The target is an antibiotic biosynthesis monooxygenase from Formicincola oecophyllae, possibly a single domain of it.

Target sequence: MPANAFTVIAEFATAAPSFKGFLKACQQDAAASLAHEKGGCLAFEVLVPDTHPSLDQQQEIMTRTVILHEVYKNRDAFLAHSQTPHFSAFEEAVAAFGANRISIRYLTQQPPL

The binder is a 69-residue miniprotein that starts as: SDEEVSPEDPATFRDFLRRFNAAQESGDGSMSASDIAFAAGLVAEFEEQDMTFAEFMRLGARRLRAHLQ

Modelled complex:
Amino acid sequence: MPANAFTVIAEFATAAPSFKGFLKACQQDAAASLAHEKGGCLAFEVLVPDTHPSLDQQQEIMTRTVILHEVYKNRDAFLAHSQTPHFSAFEEAVAAFGANRISIRYLTQQPPL
Amino acid sequence: SDEEVSPEDPATFRDFLRRFNAAQESGDGSMSASDIAFAAGLVAEFEEQDMTFAEFMRLGARRLRAHLQ
């Protein structure tokens, strides 16, 4: 087992009328990544902003934001992911739904103690 | 040599959706009510039906061609 999985956190903002469509495209990319990368993708989580469970934060949640948390066995597995048809379809969905990638972070997972 | 060629049908639909989303965000009336209704209907169909994004793009390209003719 690799001690240091290659992790990606990407955040997208979308136009309001396309949020549900973009969210679905993200969910389809997640499912395909887990199913069709021969175990190279260890996790692919599609997340939306939330608030603290007990504090009433009056701050407006970015309701048109999707965060992707992706975990790959290693850098080579991520490069393989970027060459799949479902990755290309997701890139097309970003363009088609007017999504903007606000940030992307590439990370090395640290092993647990 | 063939039928009239719209600039690359898949790219044409992608551009149409991009314009739809920009027009909806700006509210500047840059897109006709007919085009807005067409795009919104297709997006709703993708959201509600069991189809992949790739299938949606193929469907949309075909329907956009008919909508523009």
């Amino acid at each position: 087992m690799p001690a240091n999985a290659f992790t990606v956190i990407a955040e997208f903002a979308t136009a309001a009328p396309s949020f549900k469509g973009f969210l679905k495209a993200c969910q389809q990319d997640a499912a395909a990544s887990l199913a069709h990368e021969k175990g190279g993708c260890l996790a692919f989580e599609v997340l939306v902003p939330d608030t603290h469970p007990s504090l009433d934060q009056q701050q407006e949640i970015m309701t048109r934001t999707v965060i992707l948390h992706e975990v790959y066995k290693n850098r080579d597995a991520f490069l393989a992911h970027s060459q799949t048809p479902h990755f290309s379809a997701f890139e097309e969905a970003v363009a088609a739904f007017g999504a903007n990638r606000i940030s992307i972070r590439y990370l090395t997972q640290q092993p647990p103690l | 040599s063939d039928e009239e060629v719209s600039p690359e049908d898949p790219a044409t639909f992608r551009d149409f959706l991009r314009r739809f989303n920009a027009a909806q965000e700006s509210g500047d009336g840059s897109m006709s009510a007919s085009d807005i209704a067409f795009a919104a209907g297709l997006v709703a169909e993708f959201e509600e039906q069991d189809m992949t994004f790739a299938e949606f793009m193929r469907l949309g390209a075909r329907r956009l061609r008919a909508h523009l003719q």

The site is largely helical. One stretch of the target runs from Ala15 to Gln28 and includes Pro17 and Lys24; the other runs from Ala89 to Gly98 and includes Glu92, Ala96 and Phe97. All structures and effects on binding here are computational judgements, not measurements. Each variant is built on and compared with the reference, the best design so far.

## Variant 1

Q: Is the Leu17Ser and Phe53Trp variant predicted to bind less or more avidly than the reference?

A: Far less avidly, with no reliable placement on the target. In the reference, binder Leu17 on helix 1 touches target Ala96, while Phe53 on helix 3 nestles among target Glu92, Ala93, Ala96 and Phe97. Serine gives up nonpolar surface and tryptophan may be too bulky, but their effects cannot be separated.

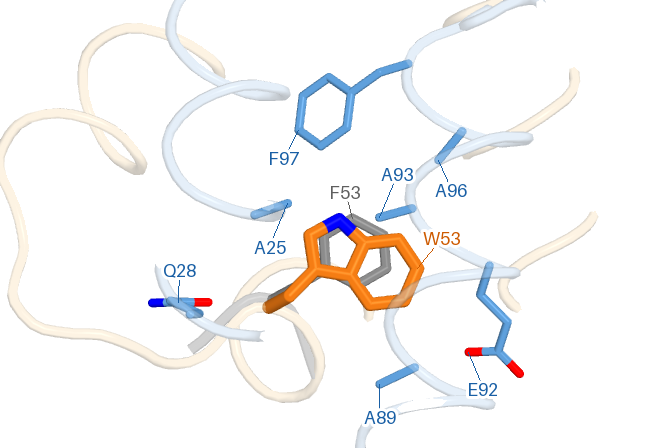
Phe53Trp near target Glu92, Ala93, Ala96 and Phe97, with the old side chain gray, the new one orange and target residues blue. Each close-up shows one of several predicted models, with close polar atoms joined by dashes; only those that persist from model to model count as bonds in the text.

## Variant 2

Q: What do Arg14Ala and Met51Gln do to complex formation?

A: It is predicted to be disfavoured. Binder Arg14, on helix 1, forms a salt bridge with target Glu92 and lies against Ala95 and Ala96; alanine keeps no lasting contact. Binder loop residue 51 retains its backbone hydrogen bond to target Gln28, making the shortened side chain at 14 the likelier cause.

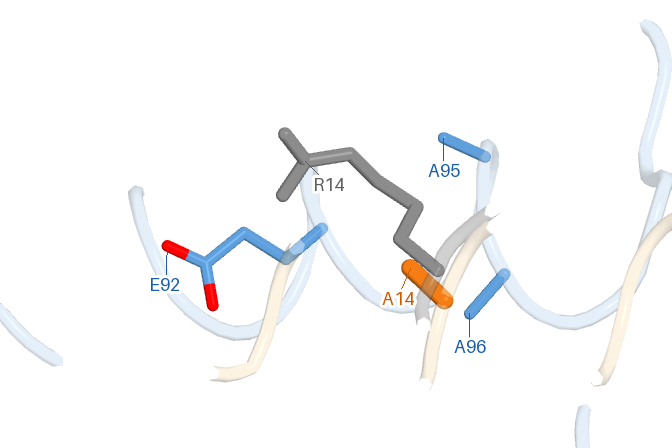
Arg14Ala beside target Glu92, Ala95 and Ala96.

## Variant 3

Q: Judge Glu47Arg with Met51Ile: does predicted binding drop?

A: Yes, steeply, and the binder's position becomes uncertain. Binder Glu47, on helix 2, had rested against target Lys20 and hydrogen-bonded to the Gly21 backbone. Arginine puts positive charge near target Lys20 and Lys24, which could repel it. Branched isoleucine might also strain the binder loop that bonds to target Gln28.

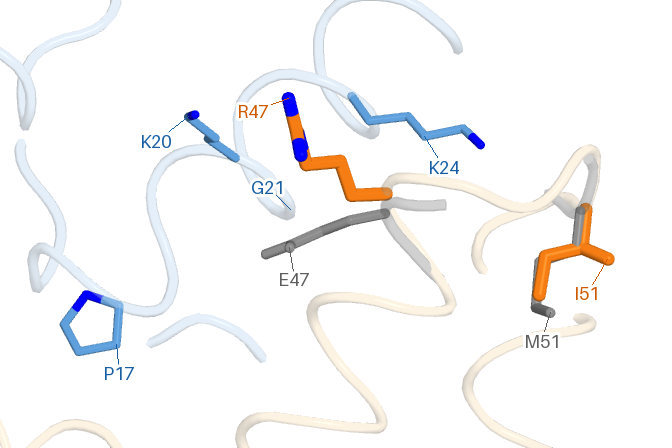
Glu47Arg and Met51Ile, with target Lys20, Gly21 and Lys24.

## Variant 4

Q: Do Arg14Leu and Met51Phe improve predicted binding, or are they a liability?

A: Neither; the pair is about neutral. Binder Leu14 loses the salt bridge but still covers target Ala95 and Ala96, and Phe51 keeps the backbone bond to target Gln28. Set beside the alanine variant, this suggests that reaching those alanines matters more than charge, although position 51 differs too. The starting design remains the reference.

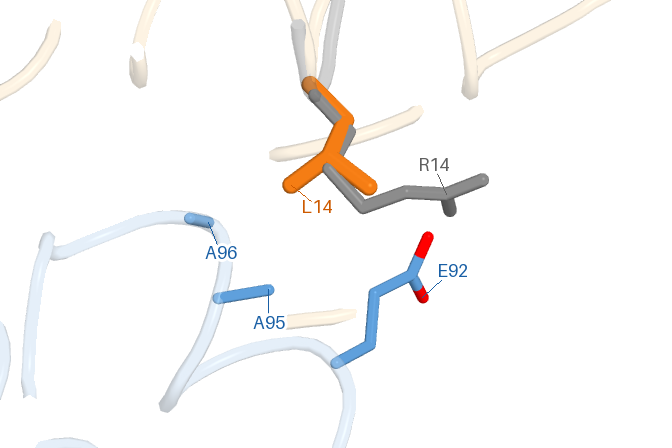
Arg14Leu beside target Glu92, Ala95 and Ala96.

## Variant 5

Q: Is binding expected to be preserved, improved or reduced following Gln24Tyr?

A: Improved. Binder residue 24, on helix 1, meets target Pro17 both before and after. An aromatic face probably suits proline's nonpolar ring better than a polar amide does. Tyr24 is carried into the new reference.

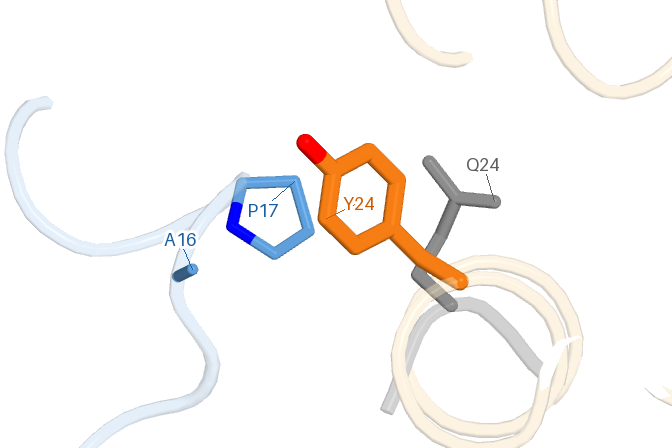
Gln24Tyr next to target Ala16 and Pro17.

## Variant 6

Q: Does the modelled Phe20Glu variant bind less or more avidly than the reference?

A: Much less avidly, and no dependable binding arrangement emerges. Binder Phe20, on helix 1, also lies against target Pro17. Glutamate brings a charge that proline cannot pair with, and losing the aromatic ring may weaken the binder's own core.

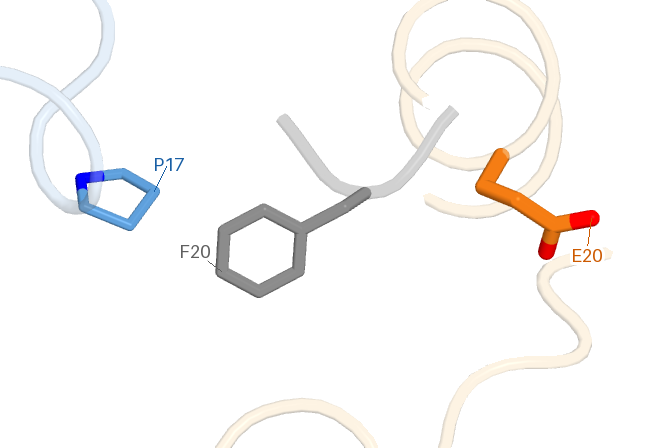
Phe20Glu near target Pro17, with the variant laid onto the earlier design's pose.

## Variant 7

Q: How do Asn21Phe and Tyr24Met affect complex formation?

A: It is predicted to be favoured. Binder Asn21, on helix 1, had touched target Ala15 and hydrogen-bonded to Ser18 and the Ala96 backbone. Phenylalanine instead lies against target Pro17, Ser18 and Phe97, while binder Met24 maintains contact with Pro17.

Binder Leu17 and Phe20 draw back from target Ala96 and Pro17 respectively, and binder Glu25 loses a hydrogen bond to the target Ala16 backbone. Broader nonpolar burial plausibly outweighs these losses, though neither edit can be credited alone. Both enter the reference.

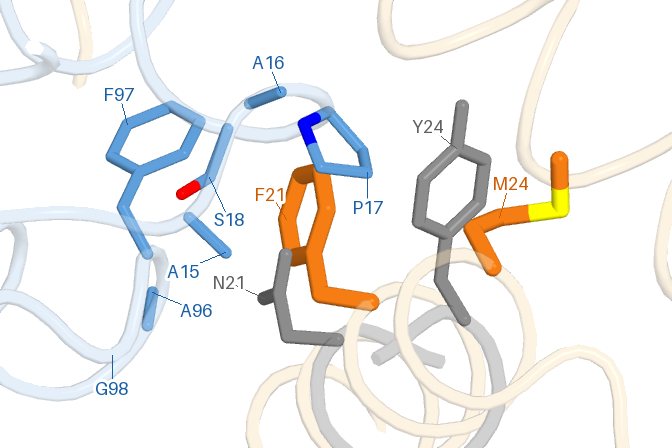
Asn21Phe and Tyr24Met, with target Ala15, Pro17, Ser18, Ala96 and Phe97.

## Variant 8

Q: Does predicted binding drop with Leu17Ala?

A: Yes, it drops. Binder residue 17 only grazes target Ala96 with either side chain, and binder Arg18 even gains contact with target Ala95, so the contacts do not explain the loss. Leucine may help hold helix 1 in place within the binder.

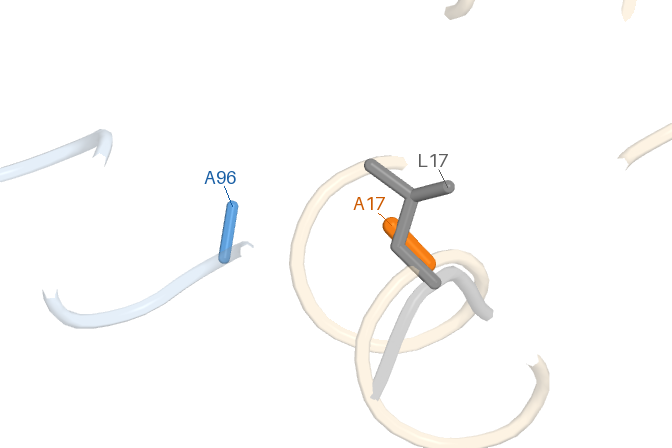
Leu17Ala beside target Ala96.

## Variant 9

Q: Are Ser6Thr and Leu17Ala together predicted to be an improvement or a liability?

A: A liability. Binder residue 6, in a loop, has no persistent target contact either way. Ala17 again just brushes target Ala96, and binder Arg14 picks up target Ala95. Since Leu17Ala also does worse alone, it probably accounts for this decline.

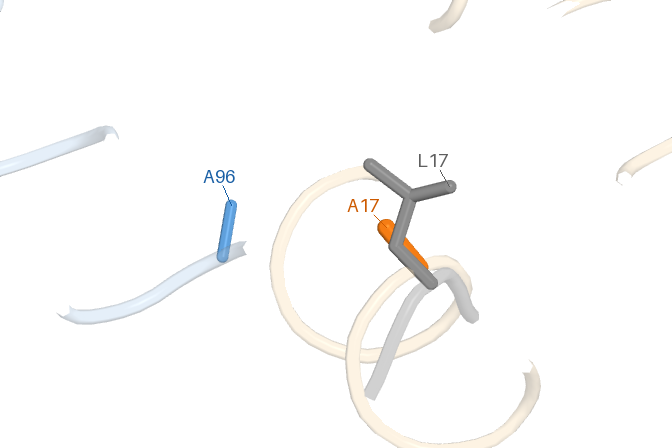
Leu17Ala and the nearby target Ala96.

## Variant 10

Q: Following Ala37Glu, is predicted binding preserved, improved or reduced?

A: Preserved. Binder position 37, on helix 2, engages the target with neither side chain, so the added charge presumably finds nothing there to attract or repel. Binder Arg14 gains contact with target Ala95 without evident benefit, and the reference stays.

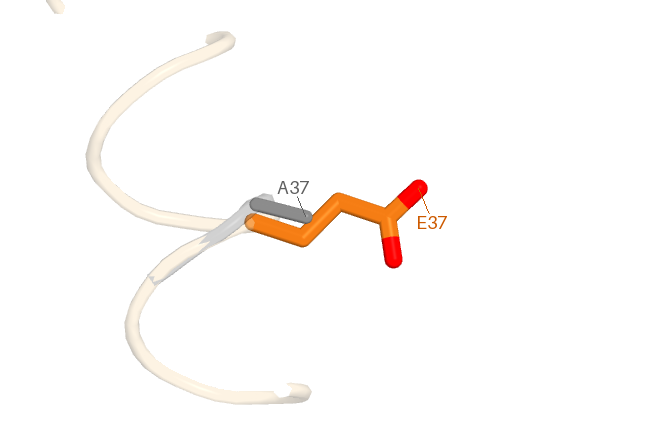
Ala37Glu, with no target residue close enough to draw.

## Variant 11

Q: With Glu25Gln and Phe53Ala, should we expect less or more avid binding?

A: Far less avid. Binder residue 25, on helix 1, still touches target Ala15. Binder Ala53 keeps the backbone bond to target Gln28 but loses the ring's contacts with Glu92, Ala93, Ala96 and Phe97. New contacts from binder Arg14, Phe56 and Met57 do not compensate. The emptied hollow is the likely cause, though the edits come together.

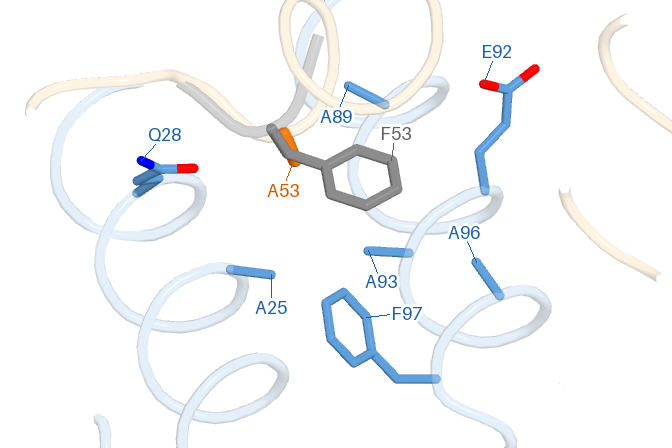
Phe53Ala among target Gln28, Glu92, Ala93, Ala96 and Phe97.

## Variant 12

Q: What becomes of complex formation with Arg18Phe, Phe21Val, Glu47Asp and Gln49Thr?

A: It is predicted to be strongly disfavoured. On binder helix 1, residue 18 trades target Ala96 for Gly98, and the smaller Val21 keeps target Phe97 but loses Pro17 and Ser18. Binder Phe53 also parts from target Ala96.

Binder Asp47 stays by target Lys20 and adds hydrogen bonds involving Gly21 and Lys24, while binder Thr49 retains its backbone bond to Lys24. Lost nonpolar coverage seems to outweigh the added bonds, but no single edit can be blamed.

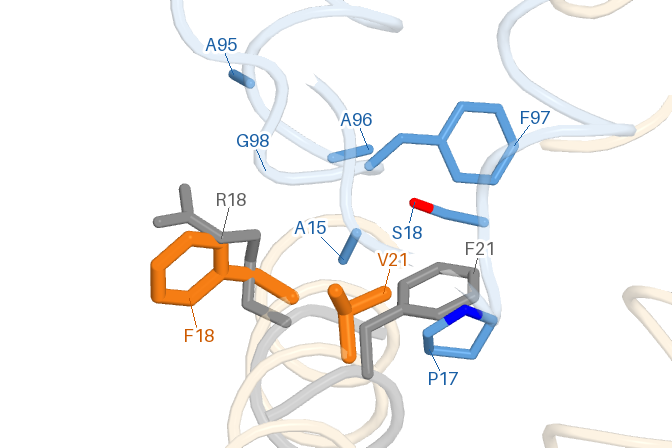
Phe21Val and Arg18Phe, with target Pro17, Ser18, Ala96, Phe97 and Gly98.

## Variant 13

Q: Judge Gly41Ala: does modelled binding drop?

A: No, it holds steady. Alanine generally suits a helix better than glycine, but binder position 41, on helix 2, makes no sustained target contact in either form. Binder Arg14 again reaches target Ala95, and the reference is unchanged.

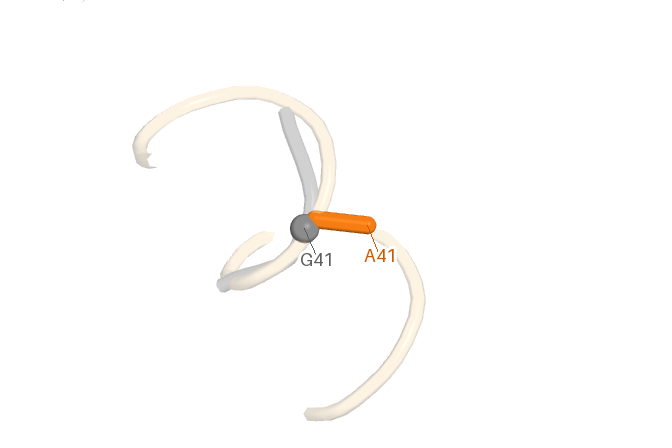
Gly41Ala, with no target residue near enough to show.

## Variant 14

Q: Do Pro10Val, Ala33Glu, Gln49Ser and Thr52Leu improve predicted binding, or are they a liability?

A: They improve it. In the binder loop, Leu52 settles against target Gln28, which threonine only skimmed, and Ser49 keeps the backbone bond to target Lys24. Binder Val10, on helix 1, now brushes target Glu92, while Glu33, on helix 2, remains out of contact.

Binder Glu47 also gains a backbone bond to target Lys24, and Met57 reaches target Ala96. Leucine's longer nonpolar side chain is a plausible contributor, but it is not tested alone. All four edits join the reference.

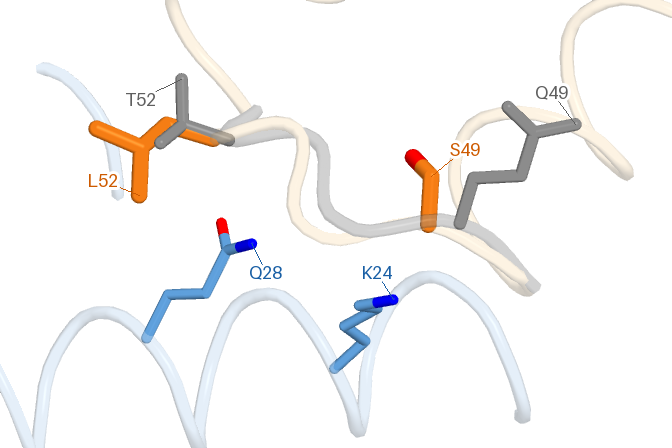
Gln49Ser and Thr52Leu beside target Lys24 and Gln28.

## Variant 15

Q: Is computed binding preserved, improved or reduced following Ser49Gln?

A: Preserved. Restoring the binder's original glutamine leaves the hydrogen bond to target Lys24 intact, as befits a bond made by the backbone. Serine therefore seems unimportant to the preceding gain, though it stays in the reference.

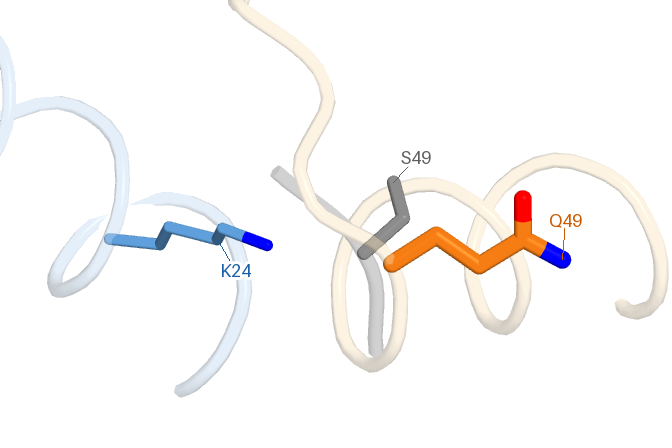
Ser49Gln next to target Lys24.

## Variant 16

Q: Is the Glu48Ala and Asp50Ser variant predicted to bind less or more avidly?

A: About equally avidly. Before and after, binder residue 48 at the end of helix 2 only skims target Lys24, and loop residue 50 only skims target Gln28. These peripheral negative charges appear dispensable, and the edits are not carried forward.

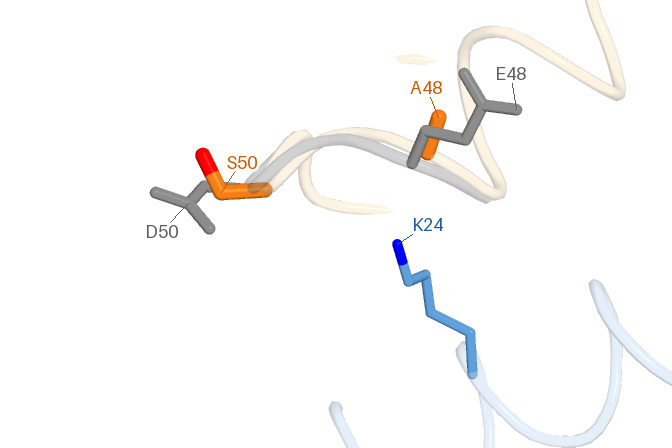
Asp50Ser and Glu48Ala, with target Lys24.

## The resulting design

The best design is variant 14, with a confidently modelled interface and far better predicted binding than the start. It carries Pro10Val, Asn21Phe, Gln24Met (by way of tyrosine), Ala33Glu, Gln49Ser and Thr52Leu.

Final sequence: SDEEVSPEDVATFRDFLRRFFAAMESGDGSMSESDIAFAAGLVAEFEESDMLFAEFMRLGARRLRAHLQ

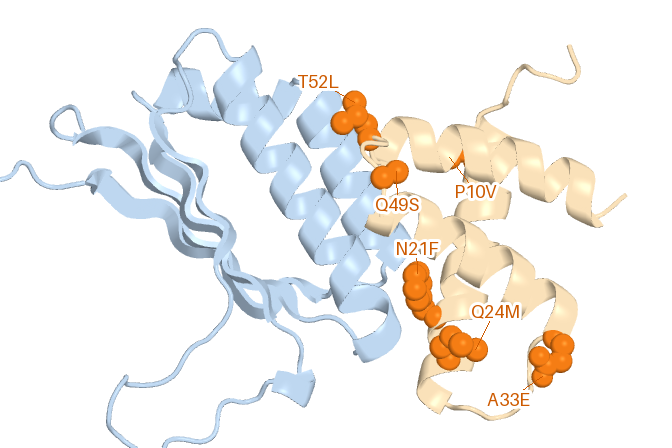
The whole final complex, with the target pale blue, the binder pale orange and side chains that differ from the start as orange spheres.

## What this target wants

The predictions favour nonpolar coverage of target Pro17, Ala96 and Phe97. On binder helix 1, that means phenylalanine at 21, methionine or tyrosine at 24, and arginine or leucine at 14, long enough to reach the target's alanines. Leu17 and Phe20 are worth keeping even where their direct contact is slight. On helix 3, binder Phe53 appears well sized for the hollow beside target Ala93 and Phe97.

Target Lys24 and Gln28 are held by backbone hydrogen bonds from the binder's 46 to 53 stretch, with Phe46 (never varied) and Leu52 adding side-chain contact. Binder positions 37, 41 and 48 to 50 look tolerant.

The predictions argue against charge at binder position 20 and against shrinking Leu17. Less certainly, since these edits come with others, they discourage alanine at 14, valine at 21, alanine or tryptophan at 53, and a positive charge at 47 facing the target's lysines.